Designing a minibinder against ribosomal RNA large subunit methyltransferase H

The target was ribosomal RNA large subunit methyltransferase H from the Terrabacteria group, with this sequence: MQLTIIAVGSLREKYWREAAREYERRLLPYTKVRIQEIPPERVSDENSPVQVLQALQKEAAKIRKALPGNQTLVVLDVAGRSMSSPELAAWLEQEATYGRGSVTMLIGGSYGLDSSLLAQADLKLSFSAFTFPHQLMRVILLEQIYRAIKIQRGEAYHK

The starting design was this 63-residue minibinder: MIEEIYTMNEAQERIMEIIKAAEEAGRPSGYDPDKKVDYFEDADGNEFFIYKMPNREIKIRIR

The predicted pose of the binder on its target:
Amino acid sequence: MQLTIIAVGSLREKYWREAAREYERRLLPYTKVRIQEIPPERVSDENSPVQVLQALQKEAAKIRKALPGNQTLVVLDVAGRSMSSPELAAWLEQEATYGRGSVTMLIGGSYGLDSSLLAQADLKLSFSAFTFPHQLMRVILLEQIYRAIKIQRGEAYHK
Amino acid sequence: MIEEIYTMNEAQERIMEIIKAAEEAGRPSGYDPDKKVDYFEDADGNEFFIYKMPNREIKIRIR
């Protein structure tokens, strides 16, 4: 199964980059996770809902160009469906076995994602009711993918 | 005067309608950075003032 992460923005701190690289390294024996960064759109005044909306629409256009063909789209959204780690593991295995065999996981930038992408999603996934920085969210997502694979294989990691 | 309140996600469709109506009317529009308000006017002369509230909801005032 192909796993793609599309994230708006880059990891601007060395500690985020090092953490992400560690999980990518751990994942290599099991699967390749392709990570594609989308340049964020600048907003001159974030107090303008119109400017934020226009930036989100421009980001959405770039995101759509990056989407793999015939893929299952997962959007990380605080208002989305909660899953435990075993539930995520089962969901990913079901997509690999009976689904399209390609899952894209999308992380928005500072202002979130355009509502059209939320509407297009096959799954809106919430890791927590808490709000996290998008750079930390990428690390959390990589860790949860790794954990899901360890669960699928029955390997010691998830207690 | 009418006030409508939305979350950002709910507001997107409404804001797009307002922008389209203003573009079709060829009327003035703009953003006032001092008052932090977006302004649009449609062909019927309705004026739309779009604000971000402190709780992050979007207020649209129509007069």
């Amino acid at each position: 199964m192909q796993l793609t992460i599309i994230a708006v923005g880059s990891l601007r701190e060395k500690y985020w980059r090092e953490a992400a690289r560690e999980y990518e390294r751990r994942l290599l024996p099991y699967t390749k996770v392709r990570i594609q960064e989308i340049p964020p759109e600048r907003v001159s005044d974030e107090n303008s809902p119109v400017q934020v909306l226009q930036a989100l629409q421009k980001e959405a256009a770039k995101i759509r160009k990056a989407l793999p063909g015939n893929q299952t789209l997962v959007v990380l959204d605080v208002a989305g469906r909660s899953m435990s780690s075993p539930e995520l593991a089962a969901w990913l295995e079901q997509e690999a076995t009976y689904g399209r065999g390609s899952v894209t996981m999308l992380i928005g930038g500072s202002y979130g994602l355009d509502s059209s992408l939320l509407a297009q999603a096959d799954l809106k996934l919430s890791f927590s009711a808490f709000t996290f920085p998008h750079q930390l969210m990428r690390v959390i997502l990589l860790e949860q993918i790794y954990r899901a694979i360890k669960i699928q294989r029955g390997e010691a990691y998830h207690k | 005067m009418i006030e409508e309140i939305y979350t950002m996600n709910e507001a997107q469709e409404r804001i797009m309608e307002i922008i389209k109506a203003a573009e079709e009317a060829g009327r003035p529009s703009g953003y006032d950075p001092d008052k932090k308000v977006d302004y649009f006017e449609d062909a019927d002369g309705n004026e739309f003032f779009i604000y971000k509230m402190p709780n992050r909801e979007i207020k649209i005032r129509i007069r």

All structures and outcomes here are computed predictions, with no binding measurements behind them.

Round 1. Asp38Trp + Tyr51Val made the starting design far less likely to bind, by the model. Asp38, on the binder's third strand, had hydrogen-bonded to target Ser48 and rested against Val50, while Tyr51, on the fourth strand, only grazed target Pro49. The variant could not be placed reliably. A bulky indole is a poor stand-in for a small carboxylate, but either substitution could have been responsible.

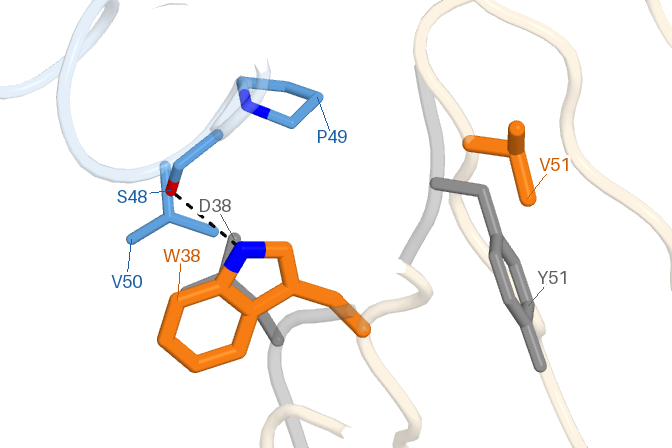
Asp38Trp + Tyr51Val near target Ser48, Pro49 and Val50, with old side chains gray, new ones orange and target residues blue. Dashes in these pictures mark polar contacts in a single prediction; the discussion ignores those that don't recur across predictions.

Round 2. Asp38Gly alone had a strongly negative predicted effect, and no dependable binding mode emerged. Glycine has no side chain to accept the hydrogen bond from target Ser48 or to meet Val50, and it may also have loosened the strand.

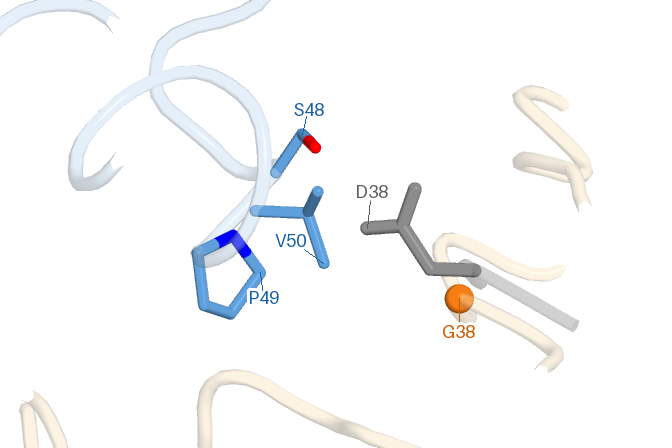
Asp38Gly beside target Ser48, Pro49 and Val50.

Round 3. With Tyr31Gln + Lys36Asn, the model judged binding much less likely. Tyr31, on the binder's second strand, had hydrogen-bonded to target Asp45 and lain against Asp45 and Ser48, and Lys36, on the third strand, had touched Asn47. The shorter amides may have been unable to reach this target loop, though the pose was too uncertain to tell.

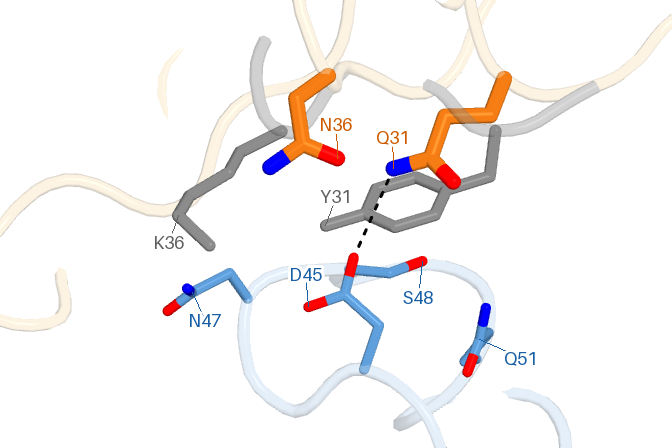
Tyr31Gln + Lys36Asn near target Asp45, Asn47 and Ser48.

Round 4. The predicted effect of Asp38Tyr was sharply negative, again without a trustworthy pose. Tyrosine can form hydrogen bonds, but its hydroxyl lies much farther from the backbone than the carboxylate that had engaged target Ser48. Since removing and enlarging the side chain both fared badly, the site probably required a close geometric fit.

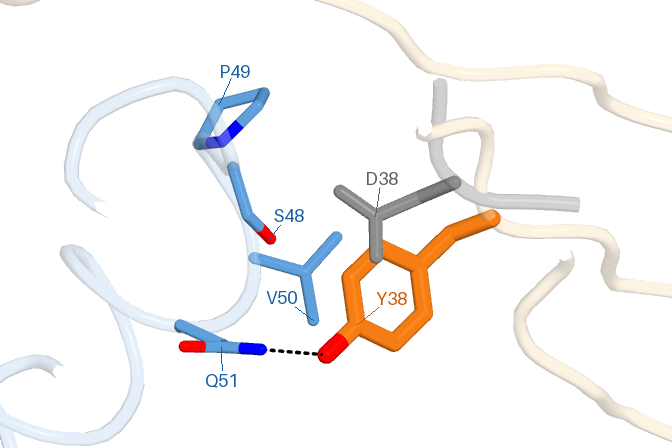
Asp38Tyr beside target Ser48, Pro49 and Val50.

Round 5. Gln12Arg + Ile15Val left the predicted likelihood of binding about the same. Gln12, on the binder's first helix, had touched target Leu53 and hydrogen-bonded to Asp114 and Ser115, including the serine's backbone. Arginine traded these contacts for a salt bridge to Asp114, while Val15, a turn along the helix, met Leu53 as isoleucine had. The ion pair may have offset the lost contacts. The starting design remained the running best.

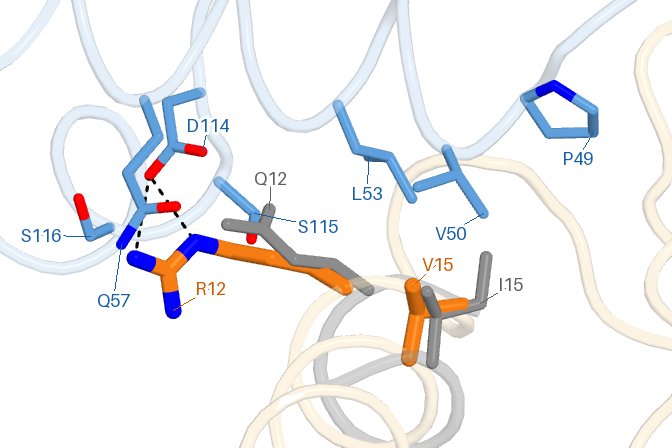
Gln12Arg + Ile15Val with target Leu53, Asp114 and Ser115.

Round 6. Gln12Met + Ile58Phe was far less likely to bind, by the model, and its placement was unresolved. Methionine could not reproduce the glutamine's hydrogen bonds to target Asp114 and Ser115. On the binder's fifth strand, phenylalanine put a rigid ring where Ile58 had fitted against target Pro49. Either change might explain the loss.

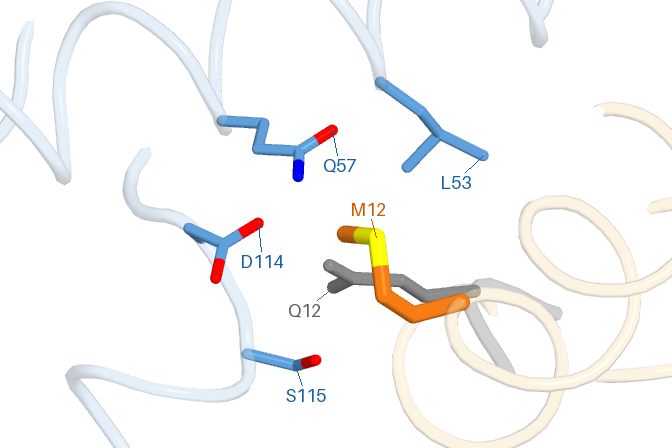
Gln12Met near target Leu53, Asp114 and Ser115.

Round 7. For Ile15Tyr + Asp38Glu, the predicted effect was large and negative. Ile15 had offered a compact hydrocarbon surface to target Leu53, where tyrosine may have been too bulky, and glutamate lengthened the side chain that had bonded to Ser48. With no credible pose, their effects could not be separated.

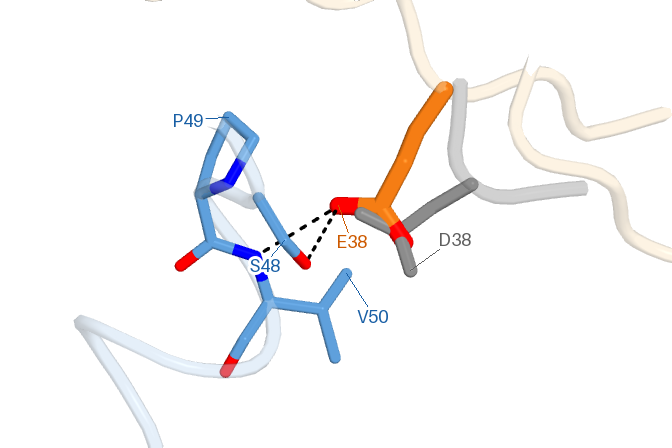
Asp38Glu beside target Ser48, Pro49 and Val50.

Round 8. Met16Lys made the design far more likely to bind, by the model, and became the running best. Met16, on the binder's first helix, had touched only target Gln57. Lysine kept that contact, added Leu53, formed a salt bridge with Asp114 and hydrogen-bonded to Ser115. Its hydrocarbon stem and charged tip seemed well suited to a spot where a hydrophobic helix face adjoins an acidic loop. Binder Gln12 also rearranged, giving up its side-chain hydrogen bonds to Asp114 and Ser115, settling against both residues, and bonding to the backbone of Leu113 as well as that of Ser115.

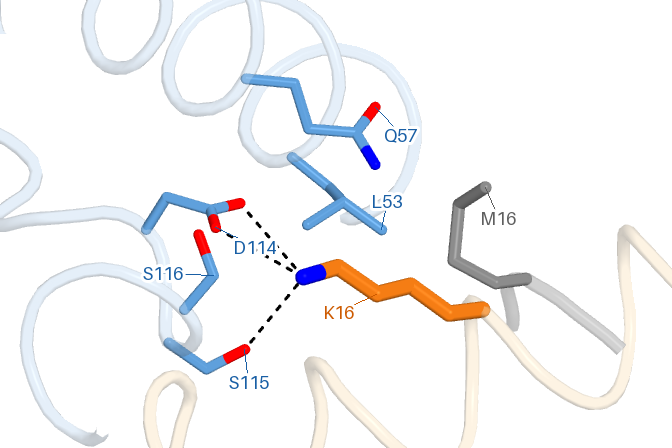
Met16Lys with target Leu53, Gln57, Asp114 and Ser115.

Round 9. Ile58Lys had a negative predicted effect relative to the new running best. The isoleucine had rested on target Pro49, whereas lysine found no consistent partner. Binder Ile60 picked up Pro49 and Ile50 reached Val50, apparently without making up the difference. The nonpolar proline ring probably favored a hydrophobic neighbor over a charged one.

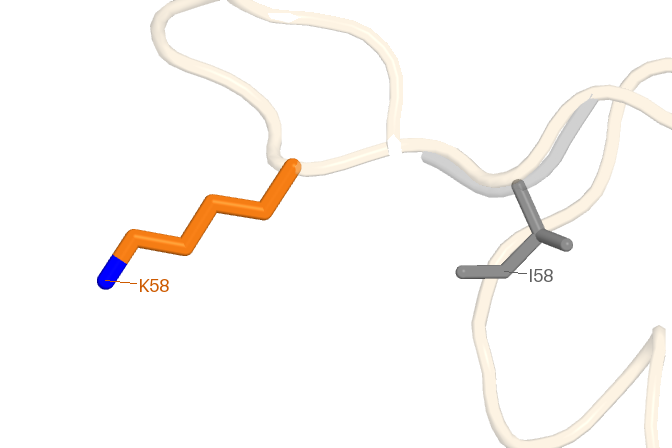
Ile58Lys, with the old binder laid onto the new pose and no target residue close enough to be drawn.

Round 10. Binding became much less likely, by the model, with Asp38Gln + Tyr51Lys. Gln38 still touched target Val50 but lacked the hydrogen bond to Ser48, and Lys51 only brushed Pro49, as tyrosine had. Binder Met8 also came off Pro49, and Lys36 lost a salt bridge it had been making with target Asp45. The result was consistent with a demanding site at position 38, though Lys51 could have contributed.

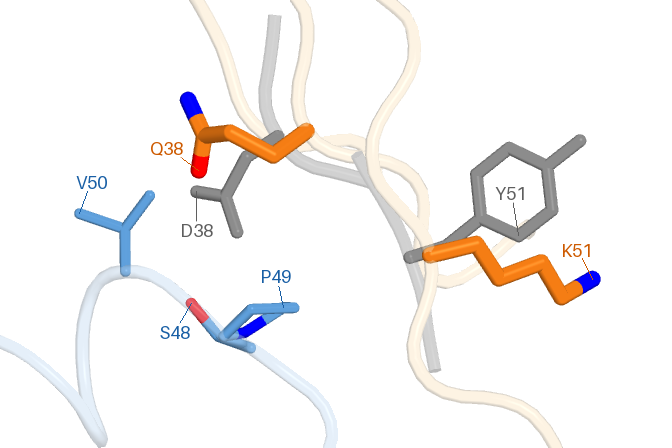
Asp38Gln + Tyr51Lys near target Ser48, Pro49 and Val50.

Round 11. Asp38Glu on its own had a strongly negative predicted effect. Yet glutamate kept both the hydrogen bond to target Ser48 and the contact with Val50, and binder Asn9 gained a contact with target Leu118. The contacts therefore did not explain the drop. Perhaps the extra methylene added flexibility or strained the fit, which would make aspartate's length as important as its charge.

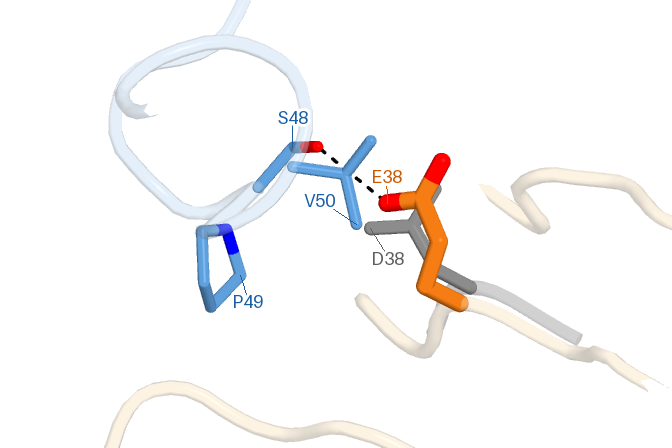
Asp38Glu against target Ser48, Pro49 and Val50.

Round 12. Gln12Thr + Pro33Lys left the design far less likely to bind, by the model. Gln12 had reached the target backbone at Leu113 and Ser115, but the shorter threonine lost those hydrogen bonds and only skimmed Leu53 and Ser115. Nearby, binder Met8 lost target Val52 and Leu53, and Glu13 lost Ser115. Position 33, in a binder loop, was marginal to target Asp45 before and after. The losses clustered around position 12, although removing the proline might also have mattered.

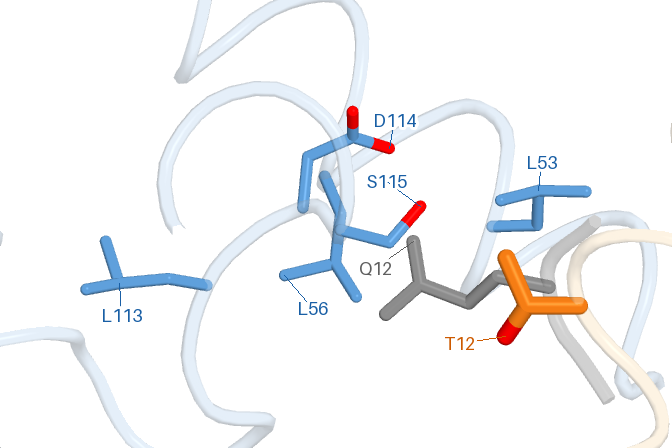
Gln12Thr near target Leu53, Leu113, Asp114 and Ser115.

Round 13. The predicted effect of Gln12His + Asp38Leu was heavily negative, and the model found no convincing arrangement. Histidine put a stiffer ring in place of the amide that had bonded to the target backbone at Leu113 and Ser115. Leucine, though similar in shape to aspartate, could not hydrogen-bond to Ser48. Neither could be singled out.

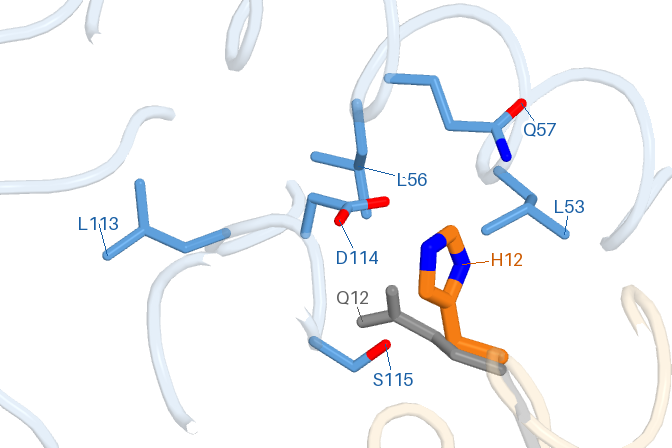
Gln12His near target Leu113, Asp114 and Ser115, with the variant laid onto the earlier design's pose.

Round 14. With Ile15Met + Glu57Arg, the design was more likely to bind, by the model, and both were carried forward in the running best. Ile15 had touched target Leu53, and the longer, flexible methionine covered Pro49 as well. Position 57, on the binder's fifth strand, had no persistent target contact before or after. The gain came even though binder Met8 lost Pro49 and Lys36 lost its salt bridge to Asp45. Broader packing by Met15 was a plausible cause, but an indirect effect of the charge reversal could not be excluded.

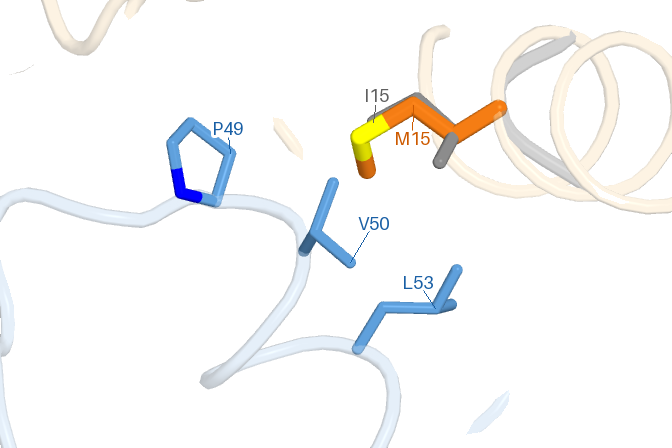
Ile15Met against target Pro49, Val50 and Leu53.

Round 15. Tyr31Ser + Lys36Thr had a large negative predicted effect. Tyr31 had hydrogen-bonded to target Asp45 and lain along Asp45, Asn47 and Ser48, whereas serine scarcely reached Ser48. Thr36 lost the lysine's contact with Asn47. A new hydrogen bond from binder Asp38 to the backbone of target Val50 did not compensate. As in round 3, shortening both side chains seemed to release this loop.

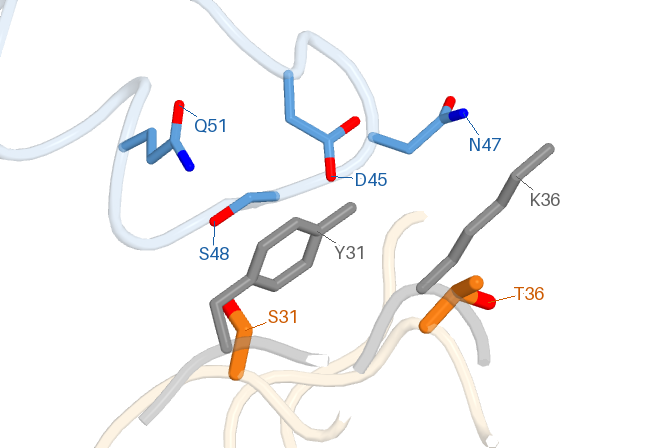
Tyr31Ser + Lys36Thr near target Asp45, Asn47 and Ser48.

Round 16. The predicted effect of Met8Phe + Ile58Val was positive, and the pair joined the running best. Met8, on the binder's first helix, had touched target Val52 and Leu53, and the phenyl ring spread across Pro49 and Leu56 too. The smaller Val58 stayed on Pro49. Elsewhere, binder Ile50 gained target Val50, and Arg56, in a binder loop, hydrogen-bonded to the backbone of target Tyr111. Fuller coverage of the hydrophobic helix face probably helped, though neither substitution was tested alone.

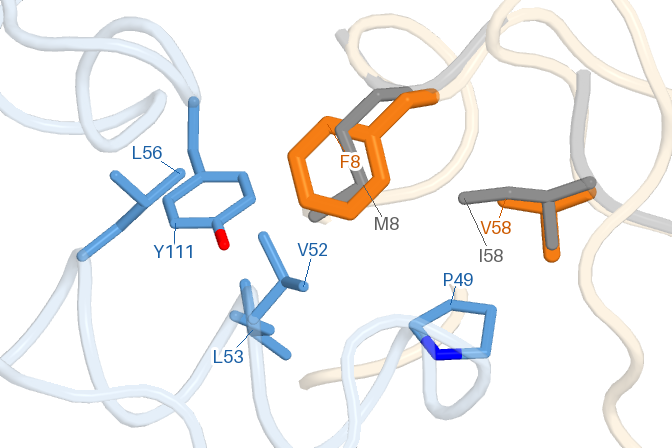
Met8Phe + Ile58Val with target Pro49, Val52, Leu53 and Leu56.

Round 17. Phe40His + Arg56Val made binding far less likely, by the model, and left the pose in doubt. Phe40, on the binder's third strand, had leaned on target Val50, a nonpolar partner less suited to histidine. Valine could not supply the arginine's hydrogen bond to the Tyr111 backbone. The cost could have come from either or both.

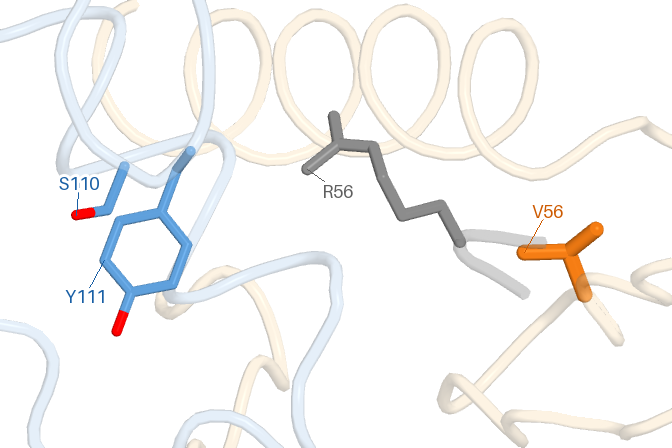
Arg56Val near target Ser110 and Tyr111, with the variant laid onto the earlier design's pose.

Round 18. Lys52Asp had an essentially neutral predicted effect and was not kept. On the binder's fourth strand, aspartate touched target Asn47 and Pro49 just as lysine had, suggesting that charge mattered little here.

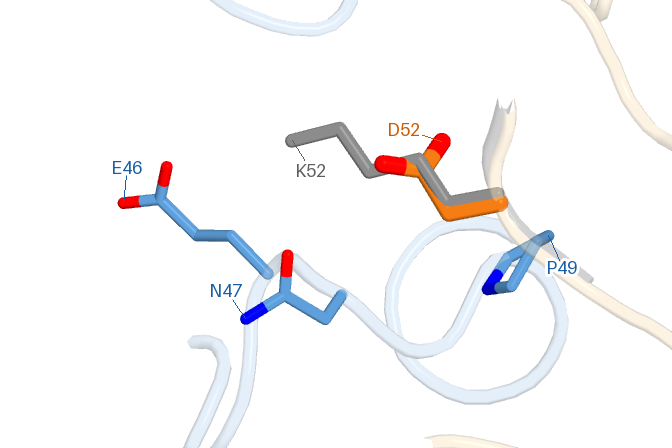
Lys52Asp beside target Glu46, Asn47 and Pro49.

The best design overall came from round 16 and carried Met8Phe + Ile15Met + Met16Lys + Glu57Arg + Ile58Val. By the model, it was far more likely to bind than the starting design, and its interface was predicted with confidence.

Its sequence was: MIEEIYTFNEAQERMKEIIKAAEEAGRPSGYDPDKKVDYFEDADGNEFFIYKMPNRRVKIRIR

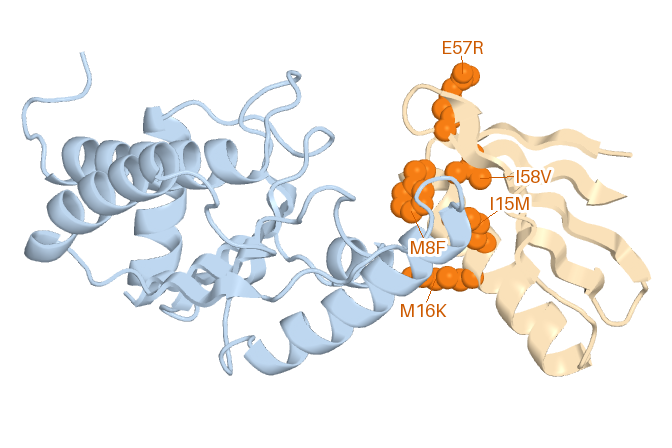
The final complex, with the target pale blue, the binder pale orange and side chains that differ from the start shown as orange spheres.

The predictions favored a binder that covered the target's hydrophobic patch of Pro49, Val50, Val52, Leu53 and Leu56 while making polar contacts on either side. The nonpolar cover came from an aromatic ring at binder position 8, methionine at 15 and a compact hydrophobic residue at 58, supported by Ile19, Phe40 and Ile50. At the target loop around Asp114 and Ser115, the clearest single gain came from lysine at binder position 16, next to a long hydrogen-bond donor at 12, where glutamine served and arginine was tolerated alongside Val15. On the other side, the model favored aspartate specifically at binder position 38 for target Ser48, with the long Tyr31 and Lys36 reaching Asp45 and Asn47.

The predictions argued against replacing binder Asp38, even with glutamate, and against putting lysine at 58. On the weaker evidence of paired substitutions, they also disfavored short or nonpolar residues at 12, shortening 31 and 36 together, and giving up Phe40 along with Arg56.